# Reading an antibody interface one change at a time

The target is a KH type-2 domain-containing protein from Pentapetalae.

Target sequence: MHKEAVKRPWDEDPFTLTEEVMKNISLEVVREKLLDHVHQEIPYNIEHRLVDWKELRDSSLRIEQHFITPKMSQRKILVGKKGSKIGRIGLEANEELRSIFKRNVHLILMVRLKS

Starting antibody, heavy and light variable domains, each numbered sequentially: VH: EVQLVQSGAEVKKPGASVKVSCKASGYTSTIYLMYWVRQAPGQGLEWIGEILTRLGLTNFNEKFKSRATLTVDTSTSTAYLELSSLRSEDTAVYYCARKSSLAYWGQGTLVTVSS VL: DIQMTQSPSSLSASVGDRVTITCKASQNIQGYLAWFQQKPGKAPKGLIYSASFLQSGVPSRFSGSGSGTDFTLTISSLQPEDFATYYCQQTSSYPRTFGQGTKVEIK

In silico complex, binder last:
């Protein structure tokens, strides 16, 4: 009779996610970490693609994503000195994705200039 | 900037339930892990569980699983912890924290359970 | 459950001292360890994530090291504002677990 919010009284196992849902989560998590580290200099609509997705034999996930920037100045901001900014974004996203997917994640982030 | 604002202090009798709210603001992402942690007076930190927002998927510390409920109202960006069958040893400050970089904690909600 | 054991449970030190706090995991957690600072009456504050990475805004006198089961938090030159309790937390497996805390008092 009464309607509740989606009730999951406990969740003893990792949630069952389709591959498509997991891919979308991976993009959203990476975008969140981007916004945590880069402010108004990078357009909200920066091109961001999932390039590769592979489940390895040990059940870990290899995920490759690219940011494509129209200007070299934007690429330099996103990469940071010696890759420090893109590296921090990747490390933080990787840790969160590992927690969500309940398995090891090997996240690779690249920044490319639009040709 | 992400902010987590929790509901005010509560005083409860043994056997009652409490529902603590945690309102998130400052980011566009709708999918993230929200942690719940408590701290009894003079004691350390204890992880209660987590919820993956938007999807409502949860993981719990087994100690709390039978008594704790985690929910999220996505329309208000508010997470809730409900703890039932309260006992005096449940007296604690209850925190929400975003899993992300673990930089975002609510201010805490004191729950006092006394007869 | 992975148990996290901190040493020492408390210490007193003078301003300017080098302070080292250790955290030992009951099994291999790789580098999935965070450090937090908590001052009385306040929420915890993240200091270090992934064993050795400084959170934004954290002073450079804080550093973390270790992998596997043995981890350290170092404060290179203790300041008066560093009076607090420090916690480690493993994020390798469920349930997430914290060390029991190390209280740092300024002499």
């Amino acid at each position: 009779m009464h309607k509740e919010a989606v009730k999951r009284p406990w969740d003893e196992d990792p949630f069952t996610l389709t591959e498509e849902v997991m891919k979308n989560i991976s993009l959203e998590v990476v975008r969140e970490k981007l916004l945590d580290h880069v402010h108004q200099e990078i357009p909200y609509n920066i091109e961001h693609r999932l390039v590769d997705w592979k489940e390895l034999r040990d059940s870990s996930l290899r995920i490759e994503q690219h940011f494509i920037t129209p200007k070299m100045s934007q690429r330099k901001i996103l990469v940071g000195k010696k890759g420090s900014k893109i590296g921090r974004i990747g490390l933080e996203a990787n840790e969160e994705l590992r927690s969500i997917f309940k398995r090891n994640v090997h996240l690779i982030l690249m920044v490319r200039l639009k040709s | 900037e992400v902010q987590l604002v929790q509901s005010g202090a509560e005083v409860k009798k043994p056997g009652a339930s409490v529902k603590v709210s945690c309102k998130a603001s400052g980011y566009t992402s709708t999918i993230y892990l929200m942690y719940w942690v408590r701290q009894a007076p003079g004691q350390g930190l204890e992880w209660i569980g987590e919820i993956l927002t938007r999807l409502g998927l949860t993981n719990f510390n087994e100690k709390f699983k039978s008594r704790a409920t985690l929910t999220v109202d996505t329309s208000t960006s508010t997470a809730y912890l409900e703890l039932s069958s309260l006992r005096s040893e449940d007296t604690a400050v209850y925190y929400c924290a975003r899993k992300s970089s673990l930089a975002y904690w609510g201010q805490g909600t004191l729950v006092t359970v006394s007869s | 459950d992975i148990q996290m054991t901190q040493s020492p449970s408390s210490l007193s030190a003078s301003v300017g001292d080098r302070v080292t706090i250790t955290c030992k995991a009951s099994q291999n957690i790789q580098g999935y360890l965070a450090w937090f600072q908590q001052k009385p009456g306040k929420a915890p504050k993240g200091l270090i994530y992934s064993a050795s990475f400084l959170q934004s805004g954290v002073p450079s006198r804080f550093s973390g090291s270790g992998s596997g089961t043995d981890f350290t938090l170092t404060i290179s030159s203790l300041q008066p504002e560093d009076f607090a309790t420090y916690y480690c937390q493993q994020t390798s497996s469920y349930p997430r677990t914290f060390g029991q805390g190390t209280k740092v008092e300024i002499k």

Every structure and every binding outcome here comes from a prediction model; none was measured in an assay.

## 1. Heavy-chain G56K + light-chain S50T

What happens when a lysine replaces Gly56 in CDR-H2 while Ser50 in CDR-L2 becomes threonine? Computed binding goes down, and the baseline stays as it was. Gly56 has no steady contact with the target, whereas light-chain Ser50 hydrogen-bonds to target Glu95. In the variant, neither new side chain is placed with confidence, so the contacts don't explain the loss. Nor can it be assigned to one change, since the two were made together.

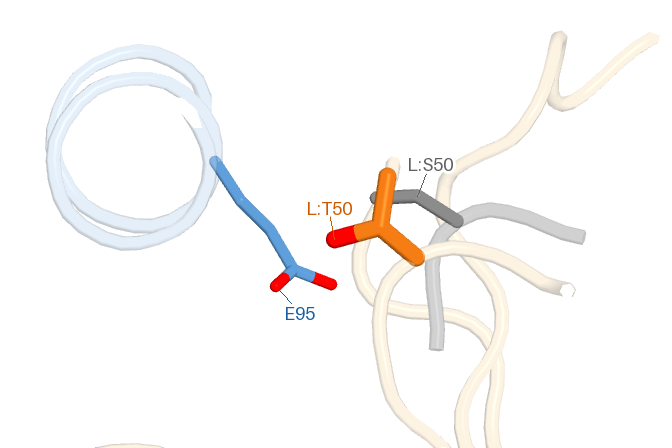
Light-chain S50T near target Glu95, with the old side chain in gray, the new one in orange and the target residue in blue. Only one of the repeated predictions is pictured each time, with dashes for its possible hydrogen bonds; the description keeps to bonds found in a majority of the models.

## 2. Light-chain Y94I

Can a purely hydrophobic isoleucine stand in for Tyr94 in CDR-L3? The change is predicted to be neutral, and the baseline is kept. Tyr94 hydrogen-bonds to the backbone of target Ser99 and to target Lys102, and also lies against that lysine. Ile94 gives up these contacts and rests on target Asp13 instead. The pose shifts as well, and heavy-chain Arg98 gains a salt bridge with target Glu96. That new charge pairing may offset the lost hydrogen bonds.

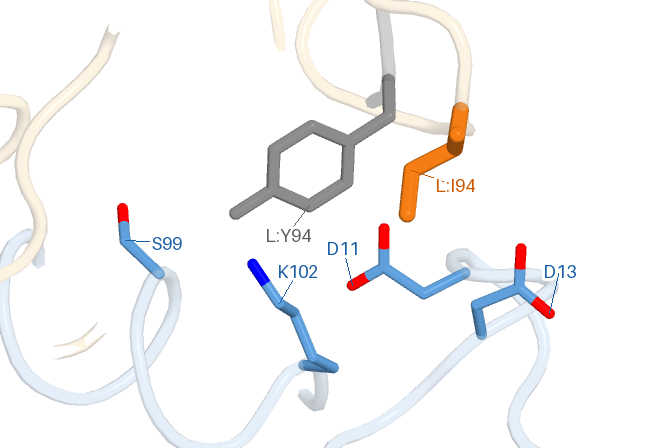
Light-chain Y94I, shown with target Asp11, Asp13, Ser99 and Lys102.

## 3. Heavy-chain N59D

What does a negative charge do at position 59 in CDR-H2, where the baseline has asparagine? The modelled interface improves, and Asp59 is carried forward. The old Asn59 only brushes target Phe15 and Lys102, while Asp59 forms a salt bridge with Lys102. Opposite charges attract, which probably helps here. Heavy-chain Arg98 also gains a salt bridge with target Glu96, so the new aspartate may not account for the whole gain.

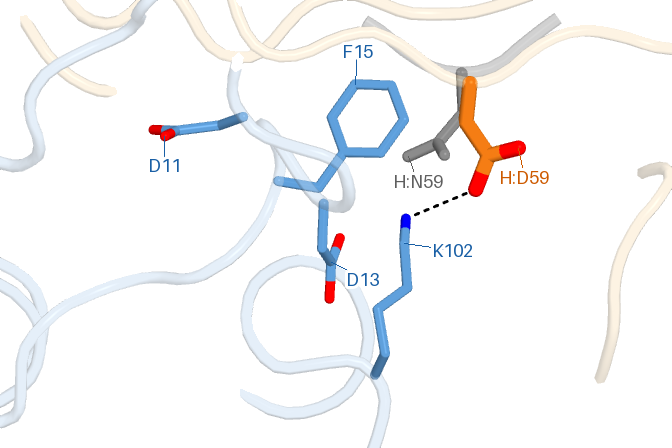
Heavy-chain N59D, shown with target Asp11, Asp13, Phe15 and Lys102.

## 4. Heavy-chain L52I + light-chain Y32F

How do two conservative swaps fare together, one reshaping Leu52 in CDR-H2 and the other removing the hydroxyl of Tyr32 in CDR-L1? This variant falls far behind in the prediction, so neither change is kept. In the baseline, heavy-chain Leu52 sits against target Ile100, and light-chain Tyr32 both stacks against target Arg98 and hydrogen-bonds to it. Phenylalanine cannot make that side-chain hydrogen bond, which may contribute. However, the model is unsure where either new side chain goes, and the two effects cannot be separated.

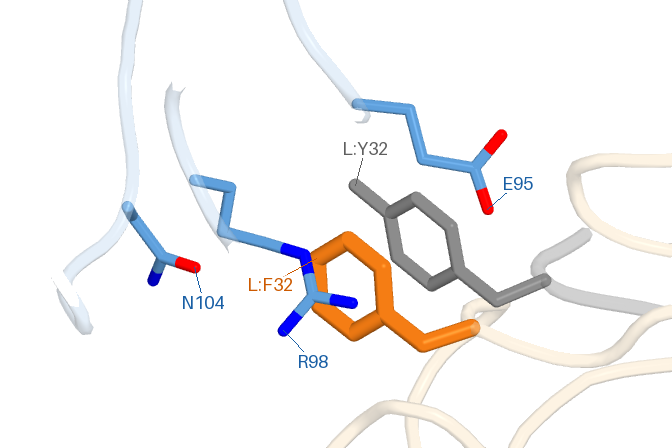
Light-chain Y32F, shown with target Glu95, Arg98 and Asn104.

## 5. Heavy-chain L57R

Would arginine serve better than leucine at position 57 in CDR-H2? It is predicted to strengthen binding, and Arg57 joins Asp59 in the baseline. Leu57 makes hydrophobic contact with target Phe15 and Leu17. Arg57 keeps the contact with Phe15, reaches Lys102, and hydrogen-bonds through its side chain to the backbone of Ile100. That polar contact, which leucine cannot make, plausibly outweighs two drawbacks: a positive charge close to Lys102, and the loss of light-chain Tyr94's hydrogen bond to the same lysine.

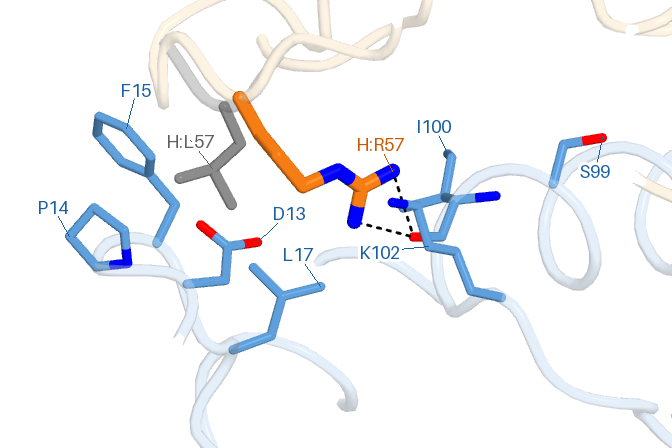
Heavy-chain L57R, shown with target Asp13, Pro14, Phe15, Leu17, Ser99, Ile100 and Lys102.

## 6. Heavy-chain S29F

Does a large aromatic group find a use at position 29 in CDR-H1, in place of a small serine? Computed binding goes down, and Ser29 stays. The serine rests against target Glu32; Phe29 has no steady target contact. A bulky hydrophobic ring is probably a poor partner for that charged residue. Nearby, heavy-chain Tyr32, Arg54 and Leu55 pick up contacts with target Glu96, Ile25 and Phe15 respectively, but heavy-chain Ile31 lets go of Ile25 and light-chain Tyr32 lets go of Glu95.

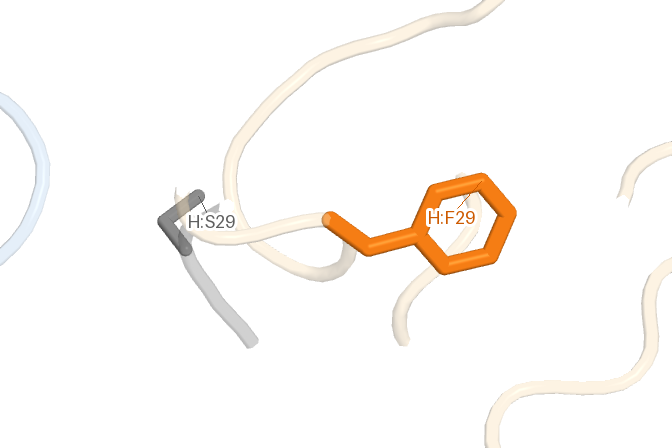
Heavy-chain S29F, with the old binder laid onto the new pose and no target residue close enough to be drawn.

## 7. Light-chain S92Y

Can a tyrosine at position 92 in CDR-L3 do more than the serine already there? The prediction shows no real difference, and the baseline is unchanged. Ser92 only grazes target Arg98. In the variant, residue 92 hydrogen-bonds to Arg98 through its backbone, so the larger side chain itself adds no listed contact. That may be why the extra size and aromaticity bring no benefit.

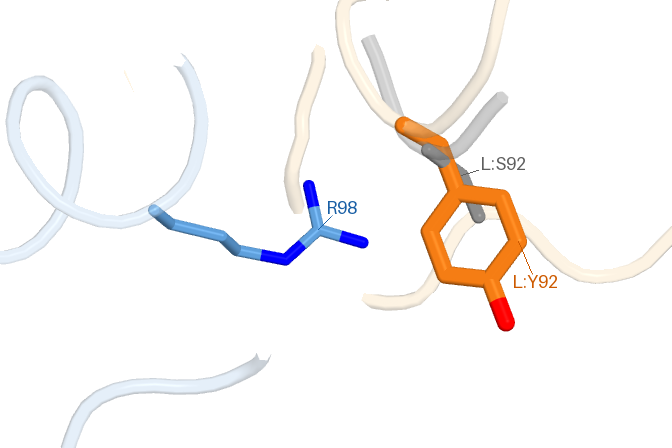
Light-chain S92Y beside target Arg98.

## 8. Light-chain S50K

Position 50 in CDR-L2 faces an acidic target residue, so what does a lysine do there? The outcome is about level with the baseline, which keeps its serine. Ser50 hydrogen-bonds to target Glu95. Lys50 could in principle pair with that negative charge, yet it settles into no steady contact, and the pose shifts. The contacts don't show what makes up for the lost hydrogen bond.

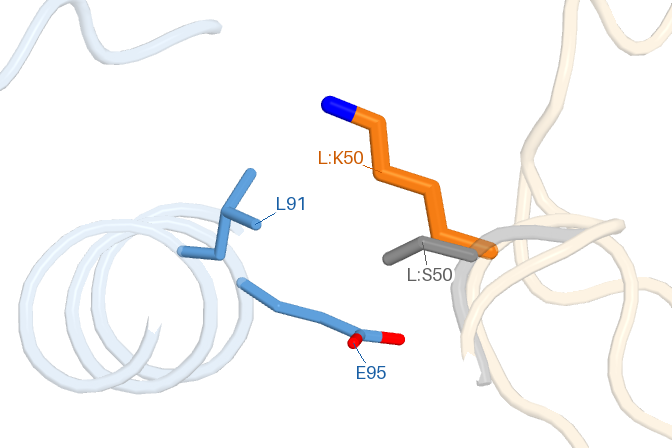
Light-chain S50K, shown with target Leu91 and Glu95.

## 9. Heavy-chain T30A

How much depends on the hydroxyl of Thr30 in CDR-H1? Little, it seems: the change is predicted to be neutral, and threonine stays in the baseline. Thr30 hydrogen-bonds to target Glu28, while Ala30 merely skims it. Light-chain Tyr32 also loses its contact with target Glu95. Since binding holds in the model, the Thr30 hydrogen bond probably contributes little.

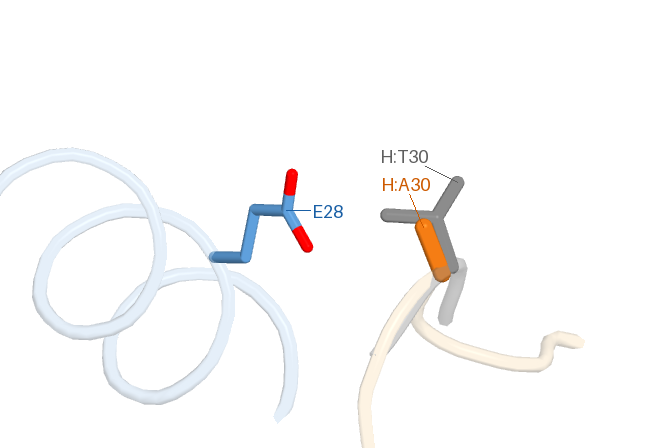
Heavy-chain T30A beside target Glu28.

## 10. Heavy-chain L55A + heavy-chain R57N

What if two CDR-H2 side chains are shortened at once, Leu55 to alanine and Arg57 to asparagine? The variant comes out behind in the prediction, and both originals remain. Ala55 touches target Phe15 and Leu17 as lightly as Leu55 did. Asn57 stays against Phe15 and hydrogen-bonds to its backbone and to Asp13, but gives up Arg57's contacts with Ile100 and Lys102. Heavy-chain Glu50 and light-chain Tyr94 both gain polar contacts with Lys102, without rescuing the result. The shorter Asn57 may be part of the problem, though the paired change leaves this open.

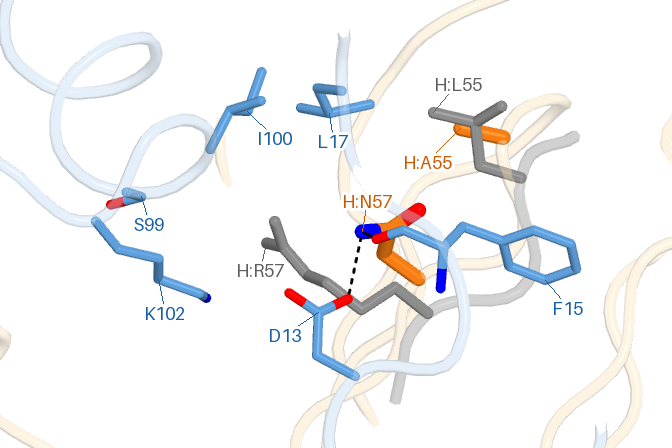
Heavy-chain L55A and R57N, shown with target Asp13, Phe15, Leu17, Ser99, Ile100 and Lys102.

## 11. Heavy-chain R98W + light-chain S50T

Can tryptophan replace Arg98 in CDR-H3 when Ser50 in CDR-L2 also becomes threonine? The modelled interface deteriorates, and neither change is kept. Heavy-chain Arg98 forms a salt bridge with target Glu32, whereas Trp98 has no steady contact. Thr50 does keep the hydrogen bond to target Glu95. Losing a positive charge beside an acidic residue is a likely cause, although the pose also shifts and the changes were not tested apart here.

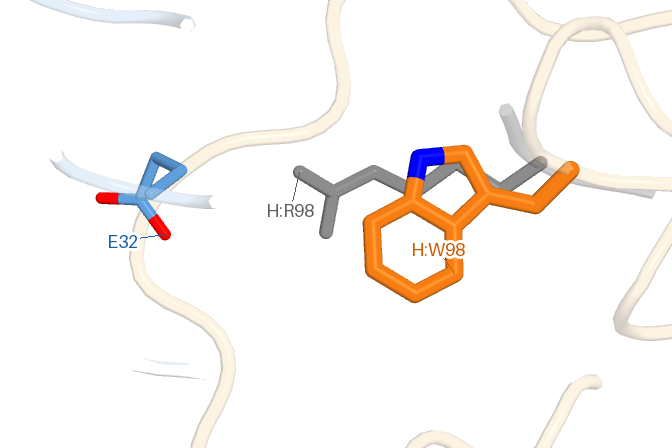
Heavy-chain R98W beside target Glu32.

## 12. Heavy-chain I31H

Does a polar ring suit position 31 in CDR-H1, where isoleucine sits? Computed binding is essentially unchanged, and Ile31 stays. The isoleucine lies against target Ile25. His31 keeps that contact and adds hydrogen bonds to target Glu28 from both its side chain and its backbone. Light-chain Tyr32 meanwhile loses its contact with Glu95, which may partly cancel the gain.

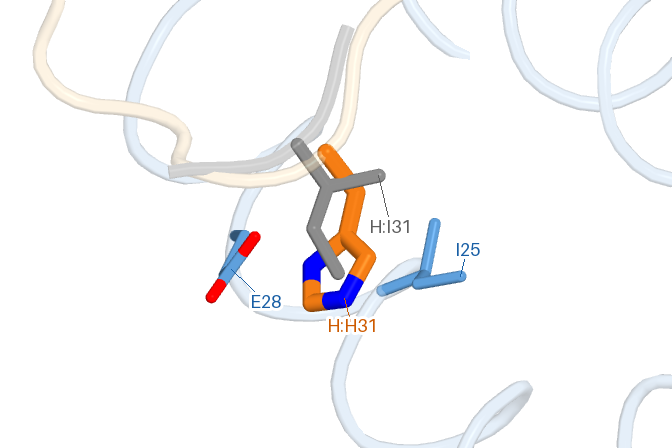
Heavy-chain I31H, shown with target Ile25 and Glu28.

## 13. Heavy-chain I31W + heavy-chain D59Y

What do two aromatic residues bring, tryptophan at position 31 in CDR-H1 and tyrosine at position 59 in CDR-H2? Together they are predicted to weaken binding, so the baseline keeps Ile31 and Asp59. Trp31 covers target Val21 as well as Ile25. Tyr59 still lies against target Lys102 but lacks the negative charge behind Asp59's salt bridge, which may matter. Arg57 also loses its hydrogen bond to the backbone of Ile100. The pair hides how much each change contributes.

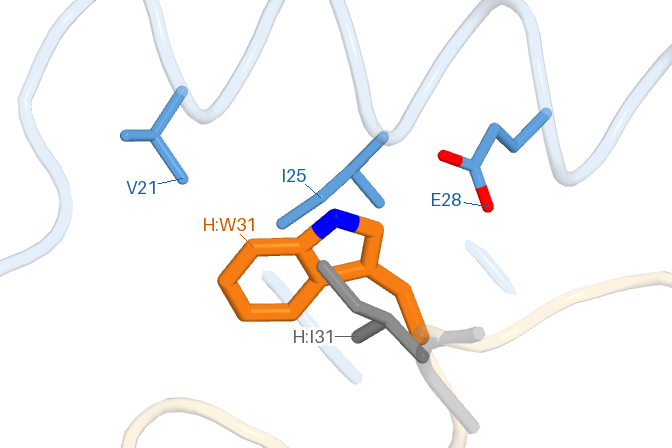
Heavy-chain I31W, shown with target Val21, Ile25 and Glu28.

## 14. Heavy-chain L55W

Is there room for a tryptophan at position 55 in CDR-H2? There appears to be, but the outcome is neutral and Leu55 stays. The leucine makes only slight contact with target Phe15 and Leu17, while Trp55 spreads over Leu17, Val21 and Ile25. Light-chain Tyr32 loses its contact with target Glu95, which may offset some of this added hydrophobic contact.

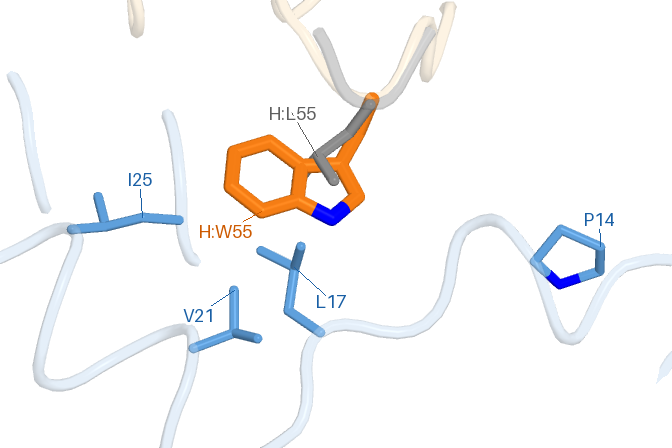
Heavy-chain L55W, shown with target Pro14, Leu17, Val21 and Ile25.

## 15. Heavy-chain Y32N + light-chain S56W

What follows when Tyr32 in CDR-H1 becomes asparagine and Ser56 in CDR-L2 becomes tryptophan? This variant comes out ahead in the prediction, and both changes are carried forward. Tyr32 has no steady target contact in the baseline. Asn32 touches target Glu28 and Val29 and hydrogen-bonds to Glu32 through both side chain and backbone. The pose shifts too, and heavy-chain Tyr27 gains a hydrogen bond to target Asp36. Light-chain residue 56 has no steady target contact before or after. A small polar side chain near Glu32 is a plausible source of the gain, but Trp56 was never tested alone.

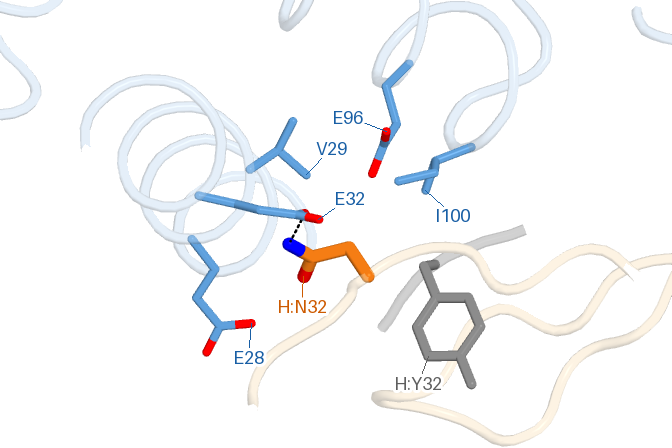
Heavy-chain Y32N, shown with target Glu28, Val29, Glu32, Glu96 and Ile100.

## 16. Heavy-chain R98S

How much rests on Arg98 in CDR-H3 once it is swapped, alone, for serine? A great deal: computed binding drops sharply, and the arginine stays. In the baseline it forms salt bridges with target Glu32 and Asp36, despite lying close to Lys33. Ser98 has no steady contact. Neighboring heavy-chain Lys99 takes up salt bridges with the same two acids, yet this does not restore the prediction. The loss of Arg98's positive charge is the likely reason.

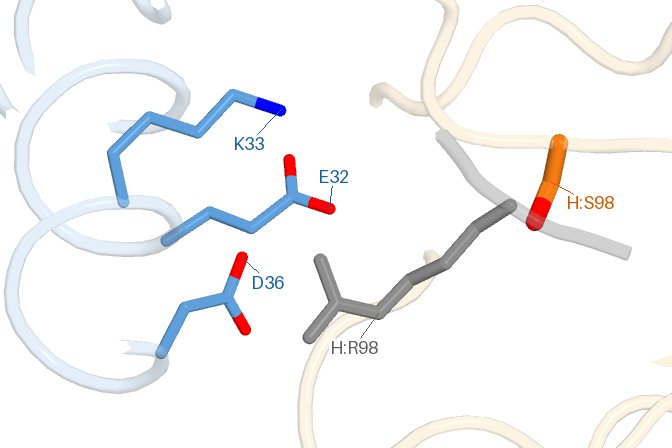
Heavy-chain R98S, shown with target Glu32, Lys33 and Asp36.

## 17. Heavy-chain L55V

Will a slightly smaller hydrophobic residue do at position 55 in CDR-H2? The change is predicted to be deleterious, and Leu55 remains. Both leucine and valine rest against target Leu17, so the direct contact hardly explains the drop. Elsewhere, Tyr27 loses its contact with target His39, and Asn32 loses those with Glu28 and Val29. Valine's smaller size may support the surrounding loops less well.

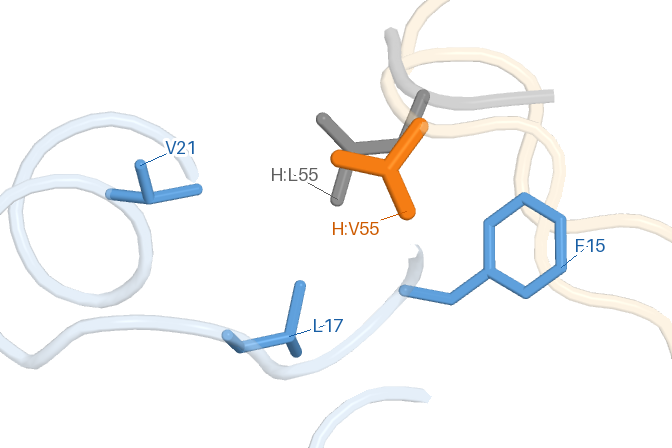
Heavy-chain L55V, shown with target Phe15, Leu17 and Val21.

## The best design

The best design carries heavy-chain N59D + L57R + Y32N and light-chain S56W. Its computed binding is far better than that of the starting antibody.

Best design: VH: EVQLVQSGAEVKKPGASVKVSCKASGYTSTINLMYWVRQAPGQGLEWIGEILTRLGRTDFNEKFKSRATLTVDTSTSTAYLELSSLRSEDTAVYYCARKSSLAYWGQGTLVTVSS VL: DIQMTQSPSSLSASVGDRVTITCKASQNIQGYLAWFQQKPGKAPKGLIYSASFLQWGVPSRFSGSGSGTDFTLTISSLQPEDFATYYCQQTSSYPRTFGQGTKVEIK

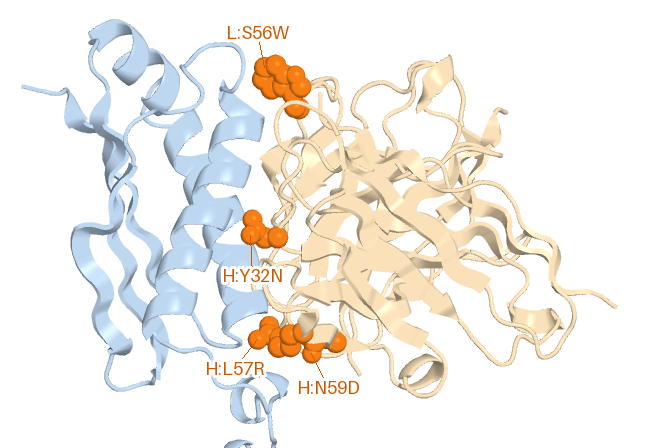
The whole complex, with the target in pale blue, the binder in pale orange and the side chains that differ from the start as orange spheres.

## What this target wants from a binder

The predictions favor charge complementarity above all. Heavy-chain position 98 calls for arginine, facing target Glu32 and Asp36: serine alone is strongly unfavorable there, and tryptophan fares poorly in a paired variant. Position 59 favors aspartate opposite Lys102, and position 57 favors arginine, which reaches the backbone of Ile100.

In CDR-H1, asparagine at position 32 looks promising beside Glu32, with the doubt that it arrived alongside light-chain Trp56. Position 29 is better left small than filled with phenylalanine. Position 55 favors a hydrophobic side chain at least as large as leucine; tryptophan is tolerated, valine is not favored.

Some positions are forgiving: heavy-chain 30 accepts alanine, heavy-chain 31 accepts histidine, and light-chain 92 and 94 accept tyrosine and isoleucine. Light-chain 50 tolerates lysine, while threonine there has appeared only in weaker pairs. The predictions advise against removing the arginine at heavy-chain 98, and against assuming that more contacts or larger aromatics will mean tighter binding.